User: How does this starting antibody Fv sit on its target, a bacterial DUF2917 domain-containing protein?

Target: MDLRLLAEGPSFRLVAASVHGILWLQTHFESEHWELLAEGHVIVSRSDAETLMFDASEAGLNVSPLPSLSPTQHA

Starting design: VH: QVQLVQSGAEVKKPGASVKVSCKASGYTFTDYYMQWVRQAPGQGLEWMGEINPKYGVTEYTENFKDRVTMTRDTSTSTVYMELSSLRSEDTAVYYCARRLRRSFLYSGMDVWGQGTLVTVSS VL: DIQMTQSPSSLSASVGDRVTITCGASENIISYLNWYQQKPGKAPKLLIYGASNLEDGVPSRFSGSGSGTDFTLTISSLQPEDFATYYCQNAYGSSWTFGQGTKVEIK

Co-folded model of the target and the binder:
Amino acid sequence: MDLRLLAEGPSFRLVAASVHGILWLQTHFESEHWELLAEGHVIVSRSDAETLMFDASEAGLNVSPLPSLSPTQHA
Amino acid sequence: QVQLVQSGAEVKKPGASVKVSCKASGYTFTDYYMQWVRQAPGQGLEWMGEINPKYGVTEYTENFKDRVTMTRDTSTSTVYMELSSLRSEDTAVYYCARRLRRSFLYSGMDVWGQGTLVTVSS
Amino acid sequence: DIQMTQSPSSLSASVGDRVTITCGASENIISYLNWYQQKPGKAPKLLIYGASNLEDGVPSRFSGSGSGTDFTLTISSLQPEDFATYYCQNAYGSSWTFGQGTKVEIK
């Protein structure tokens, strides 16, 4: 497992799960955000999460399945 | 040289739909998300959503998710925004804008179309 | 949705003045905030992304600062071409809401 995308309401929390995962993500994020990535503090939209999943899979990374749409609706 | 050209002004009746096109040129179409923003007369900017033209993935704001559909045609480098069940308060200028590709975290709209006026009146 | 509140809603200033516009977010958005300039009849123009990063081609008199919930756009020496409305925008999470705008008039 190289990358995980965890449901966070209507958004996703991005977690690097391996050295390969963090190194690949560093090509997509500015160096001042690399600490946030390592700490699991980066939140991305559903469209960004799906794009990351597709791009990472094309690059040969193992990515957890994207969680289904949040069961919590705005109410 | 980077340019977004939108379709012309439209006049619609309440309950109709409108489909606005946004043709991109001067860059690799599939490398950048396309976003849509509207502005009612004399009002501020309202973000509607975005599409990733590479994968066709969309994100819509809650206010529009039941009435908006965004699509793309990669062969013509064109994005479409369709808004259904039009009401008078949907009268606005609709802009397409390219999402800046600095990173997923640092994103803004660096190139904008000229805007498309949609007027909804009975 | 995250609400963005700009202050002031309008201002008048002279050429050469230092102008400051503030933007408050209803939730912590870290540094995921953009600033735009819009002139009458024109599409908006990106000035600042990520709270403090100047977009290419934007004059160095524009600067952005802040993080968390409180953000500031500064024009160090106002020019005649800076007559416009300025918008902040949340770019954190799934809904990228704009502030209501600040109109800057040049005297």

Advisor: Structures and binding effects here are model predictions, not experimental findings. Numbering is sequential along each chain. Heavy-chain CDR-H1 and CDR-H2 lie along the target's R46–E58 helix, CDR-H3 reaches target F29, H33 and D48, and light-chain Y92 rests on target I43. Each mutant is compared with the template, the best design so far.

User: What do heavy-chain Y55→H and S103→H do?

Advisor: Y55 packs on target F54 and D55 and hydrogen-bonds to D55 and E58; S103 has no steady contact. Predicted affinity decreases. No reliable pose emerges, perhaps because histidine lacks tyrosine's reach.

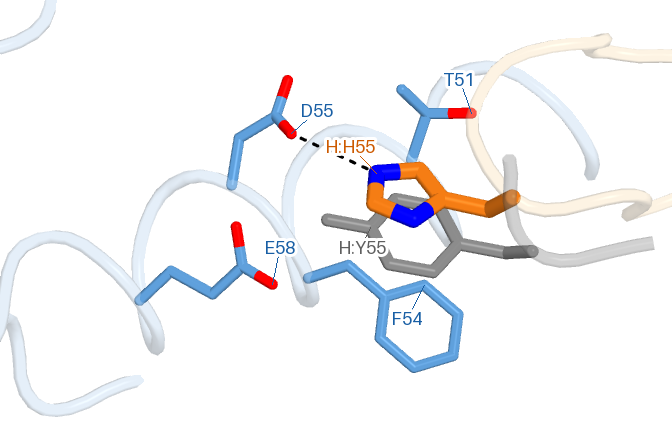
Heavy-chain Y55→H near target F54, D55 and E58, with the old side chain gray, the new orange and target residues blue. In every panel, a dashed line is a polar contact in that particular model; the text counts only contacts that most of the models share.

User: And heavy-chain R102→M with F104→K?

Advisor: R102 has no steady contact; F104 packs on target F29, D48, T51 and L52. The calculation favors this mutant, which becomes the template. M102 takes over packing on D48, T51 and L52, K104 forms a salt bridge with target E30, and neighboring backbone bonds to E30 and H33. The pair probably divides the work, one covering the helix and one meeting an acid.

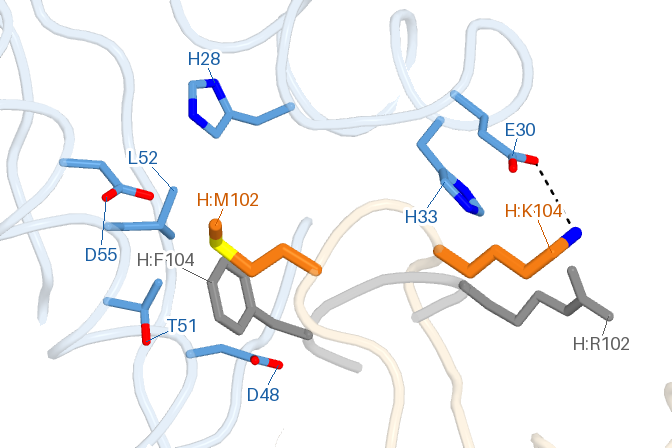
Heavy-chain R102→M and F104→K near target E30, D48 and L52, the old binder overlaid on the new pose.

User: Heavy-chain E50→L and Y55→N?

Advisor: Heavy-chain E50 hydrogen-bonds to target S47, and Y55 spans target T51 to E58. By the model, binding is less likely. L50 only packs on S47, and N55 merely grazes target E50, so lost hydrogen bonds and packing may both matter.

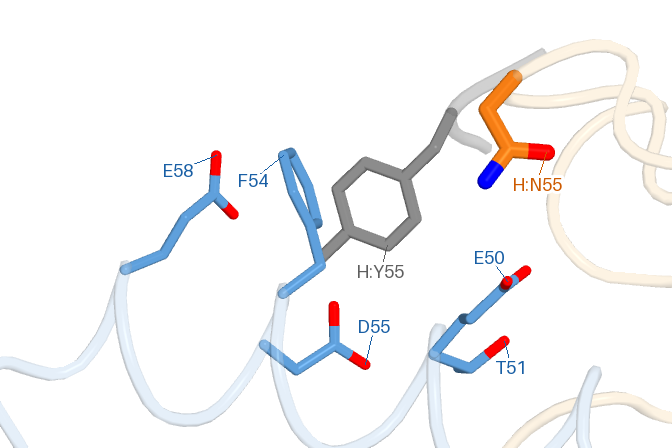
Heavy-chain Y55→N near target E50, F54 and D55.

User: Heavy-chain Y55→L with K104→H?

Advisor: Y55 bonds to target D55 and E58, and K104 pairs with E30. The mutant is disfavored by the calculation. Its pose is uncertain; plausibly, leucine's missing hydroxyl and histidine's mostly neutral ring suit these acids poorly.

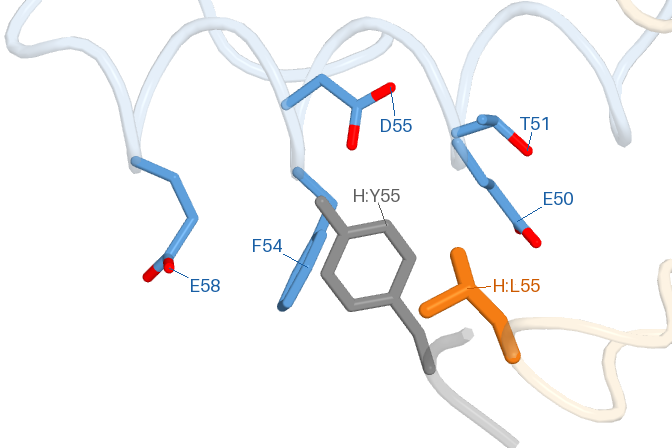
Heavy-chain Y55→L near target F54, D55 and E58.

User: Heavy-chain Y55→R and E59→K?

Advisor: Y55 lies on the helix, while E59 forms a salt bridge with target R46. Predicted affinity decreases sharply, with no dependable pose. Lysine may repel R46, and arginine may not reproduce the ring's packing.

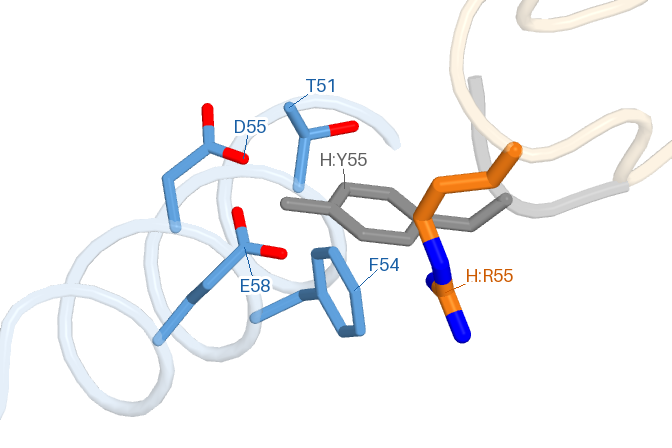
Heavy-chain Y55→R near target F54, D55 and E58.

User: Heavy-chain Y55→D with light-chain Y32→I?

Advisor: Y55 contacts target D55 and E58; Y32 packs on target I43 and bonds to its backbone. The calculation strongly disfavors this pair. Placement is unresolved, but aspartate would face two acids, and isoleucine lacks a hydrogen-bonding side chain.

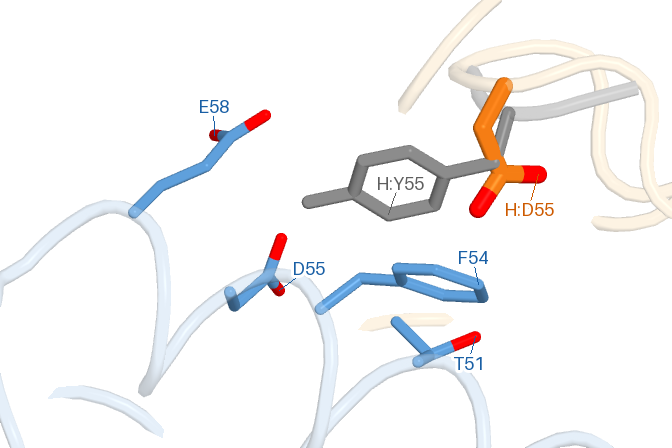
Heavy-chain Y55→D near target D55 and E58, overlaid on the earlier design's pose.

User: Heavy-chain Y33→N and T58→L?

Advisor: Y33 packs on target S47 and D48 and hydrogen-bonds to both and to T51; T58 has no steady contact. Predicted affinity increases, and both replacements enter the template. N33 only brushes S47 and D48, and L58 makes no steady contact. Heavy-chain N52 and V57 gain packing on the helix, but the contacts don't clearly explain the result.

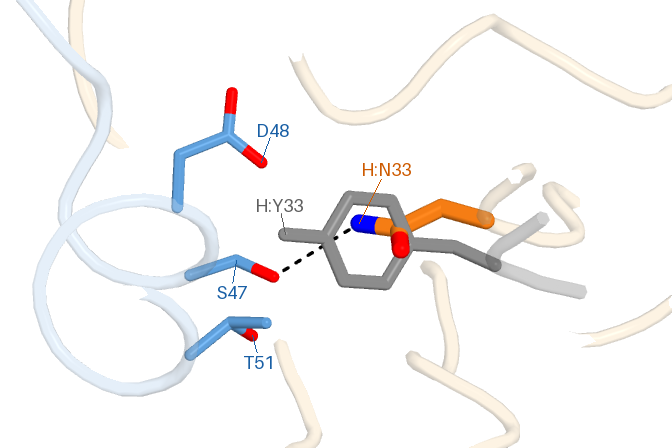
Heavy-chain Y33→N near target S47, D48 and T51.

User: Heavy-chain L58→Y with light-chain Y92→D?

Advisor: L58 has no steady partner; Y92 packs on target P10, S11 and I43 and bonds to E8's backbone. This mutant is much less likely to bind, by the model. Y58 finds no partner, D92 keeps P10 and a backbone bond to S11, and heavy-chain E59's salt bridge disappears. Losing the ring's coverage probably contributes.

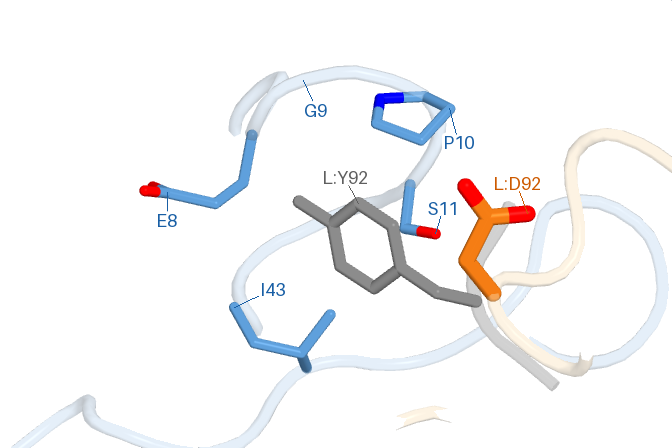
Light-chain Y92→D near target E8, P10, S11 and I43.

User: Heavy-chain Y55→D with light-chain G93→V?

Advisor: Y55 holds the helix, and G93's backbone bonds to target S11. Predicted affinity decreases greatly, leaving no trustworthy pose. Acid repulsion is again plausible, and valine could restrict the loop's backbone.

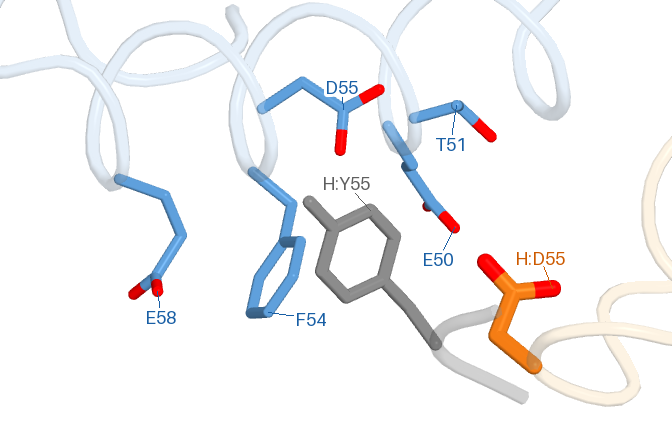
Heavy-chain Y55→D near target F54, D55 and E58.

User: Heavy-chain V57→R with light-chain Y32→W?

Advisor: V57 packs on target S47, E50 and F54; Y32 holds target I43. The pair is heavily disfavored by the calculation. R57 bridges to target E50 and reaches T72, while W32 shifts to V44 and S45. The bridge to R46 and some T51 packing vanish, suggesting that the larger side chains disturb the fit.

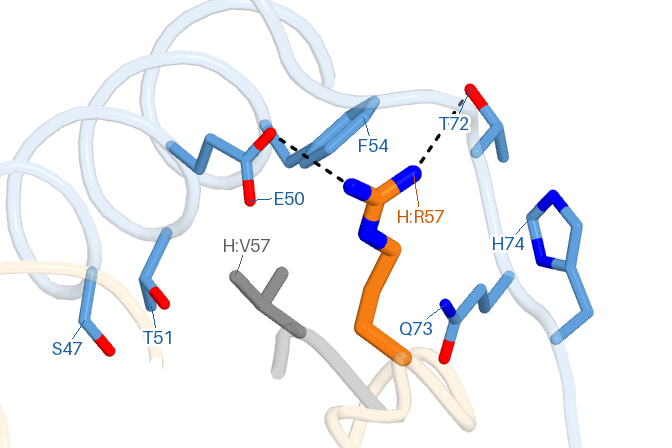
Heavy-chain V57→R near target E50, F54 and T72.

User: Heavy-chain N33→Y and K104→F?

Advisor: N33 grazes target S47 and D48, and K104 packs on E30. The model makes binding less likely. Y33 regains its contacts and F104 packs on target F29 and V42, but CDR-H3 loses its backbone bonds to E30 and H33, which may outweigh those gains.

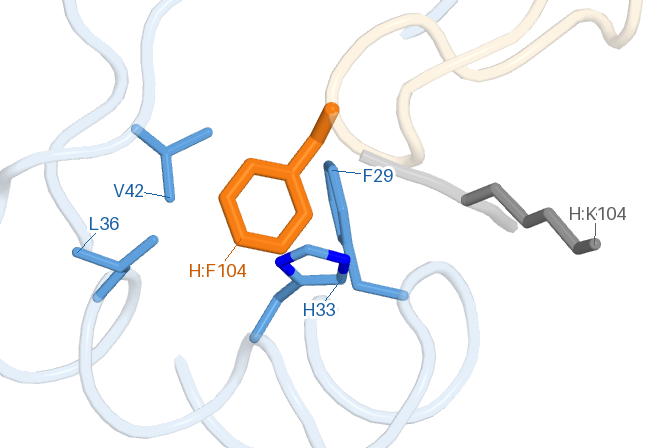
Heavy-chain K104→F near target F29 and V42, the old binder overlaid on the new pose.

User: Heavy-chain N52→H and L105→N?

Advisor: N52 packs on target T51; L105 packs on H33 and V42, with a backbone bond to H33. Predicted affinity decreases. H52 keeps T51, but N105 scarcely reaches H33, making lost nonpolar packing the likelier cause.

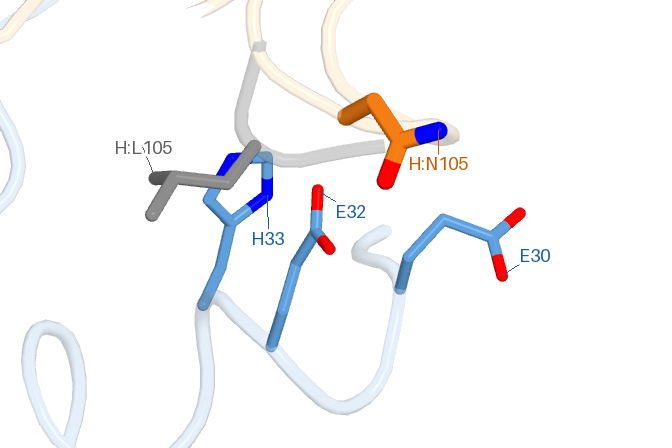
Heavy-chain L105→N near target E30 and H33, the old binder overlaid on the new pose.

User: Heavy-chain V57→Y and S103→D?

Advisor: V57 sits against the helix, and S103 shares a backbone hydrogen bond with target E30. Binding becomes far less likely in the model, and the pose is unsettled. Tyrosine may crowd the helix, and aspartate may repel E30.

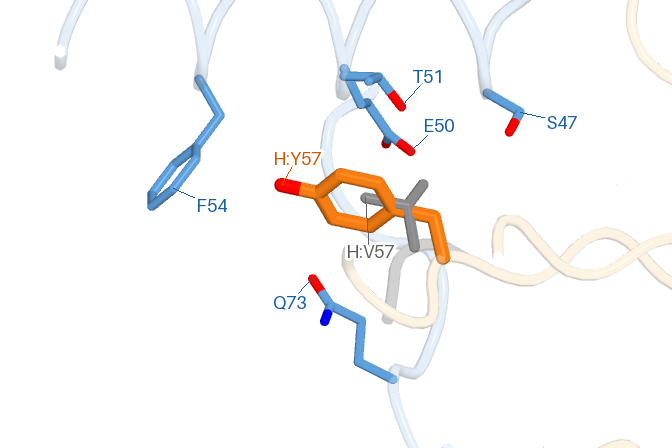
Heavy-chain V57→Y near target S47, E50 and F54.

User: Heavy-chain G56→N and L58→P?

Advisor: Neither original residue has a steady target contact. The calculation strongly disfavors the mutant. The replacements make none either, but CDR-H2 loses packing on target T51 and F54 and its bridge to R46. Removing glycine and adding proline may reshape the loop.

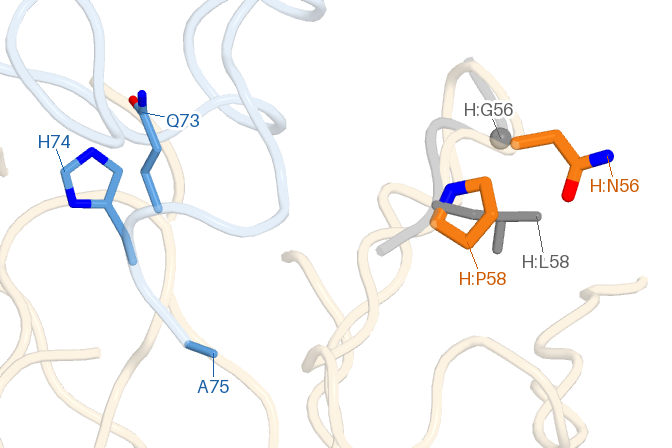
Heavy-chain G56→N and L58→P near target Q73, H74 and A75.

User: Heavy-chain Y55→V and L58→W?

Advisor: Y55 covers target T51, F54, D55 and E58; L58 has no steady contact. There is a large decrease in predicted affinity, without a credible pose. Valine probably cannot replace the ring and hydroxyl, though tryptophan may contribute.

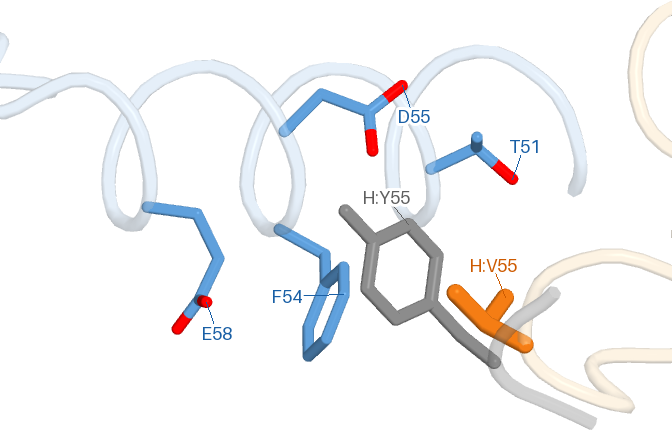
Heavy-chain Y55→V near target F54, D55 and E58.

User: Heavy-chain E50→D and V57→I?

Advisor: Heavy-chain E50 bonds to target S47, and V57 packs on target S47, E50 and F54. Predicted affinity increases greatly, making this the template. D50 hardly touches S47, while I57 adds T51 to valine's contacts. Heavy-chain K104 regains its E30 salt bridge, though R101 loses one with D55. Slightly more nonpolar bulk may fit the helix better, but neither replacement is isolated.

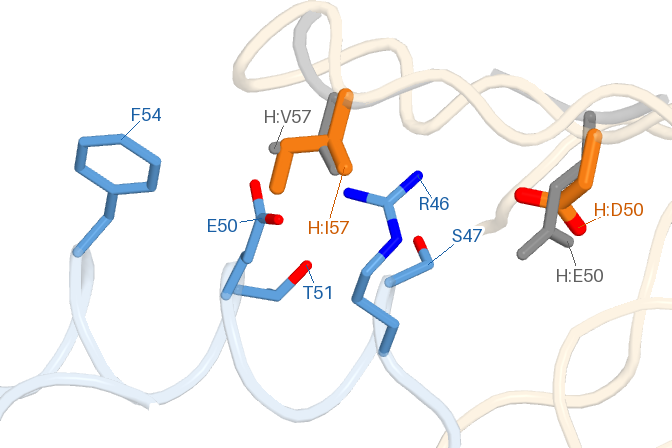
Heavy-chain E50→D and V57→I near target S47, T51 and F54.

User: Heavy-chain L58→W with light-chain Y32→L?

Advisor: L58's backbone now bonds to target R46, and Y32 holds I43. The mutant is strongly disfavored by the calculation. W58 keeps its backbone bond, but L32 only skims I43, and heavy-chain N33 loses a bond to S47. Losing tyrosine's hold is a likely contributor.

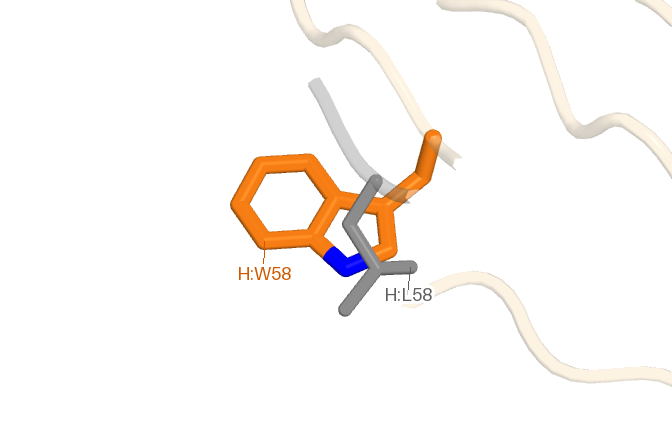
Heavy-chain L58→W, with no target residue close enough to draw.

User: Which design is best overall, and what does this target want?

Advisor: The best carries heavy-chain Y33→N, E50→D, V57→I, T58→L, R102→M and F104→K. Its predicted affinity is far above the starting design's, with moderate confidence in the interface.

Final design: VH: QVQLVQSGAEVKKPGASVKVSCKASGYTFTDYNMQWVRQAPGQGLEWMGDINPKYGILEYTENFKDRVTMTRDTSTSTVYMELSSLRSEDTAVYYCARRLRMSKLYSGMDVWGQGTLVTVSS VL: DIQMTQSPSSLSASVGDRVTITCGASENIISYLNWYQQKPGKAPKLLIYGASNLEDGVPSRFSGSGSGTDFTLTISSLQPEDFATYYCQNAYGSSWTFGQGTKVEIK

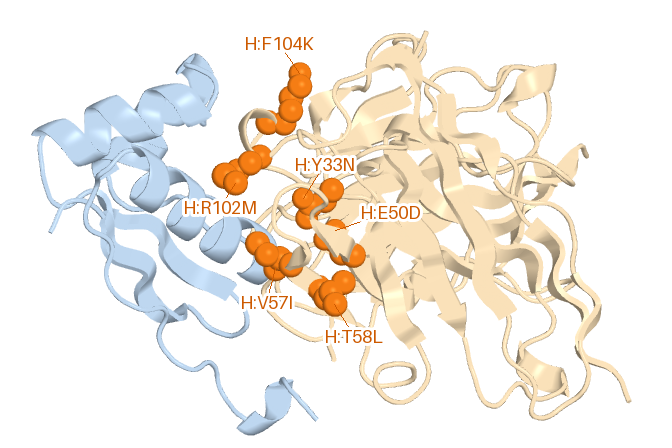
The final complex, target pale blue and binder pale orange, with changed side chains as orange spheres.

Because replacements come in pairs, individual roles are inferred. Along the target helix, the predictions favor heavy-chain Y55's ring and hydroxyl against F54, D55 and E58, with compact, nonpolar I57 alongside and smaller polar residues at heavy-chain 33 and 50. They favor complementary charges: heavy-chain K54, E59, R99 and K104 opposite target D55, R46, D48 and E30, respectively. Heavy-chain M102 and L105 supply nonpolar packing around target L52 and V42, while light-chain Y32 and Y92 hold target I43.

The predictions disfavor mutants that replace those three tyrosines, put like charges together, place long or aromatic side chains at heavy-chain 57, put rings at heavy-chain 58, or give up the loop glycines at heavy-chain 56 and light-chain 93.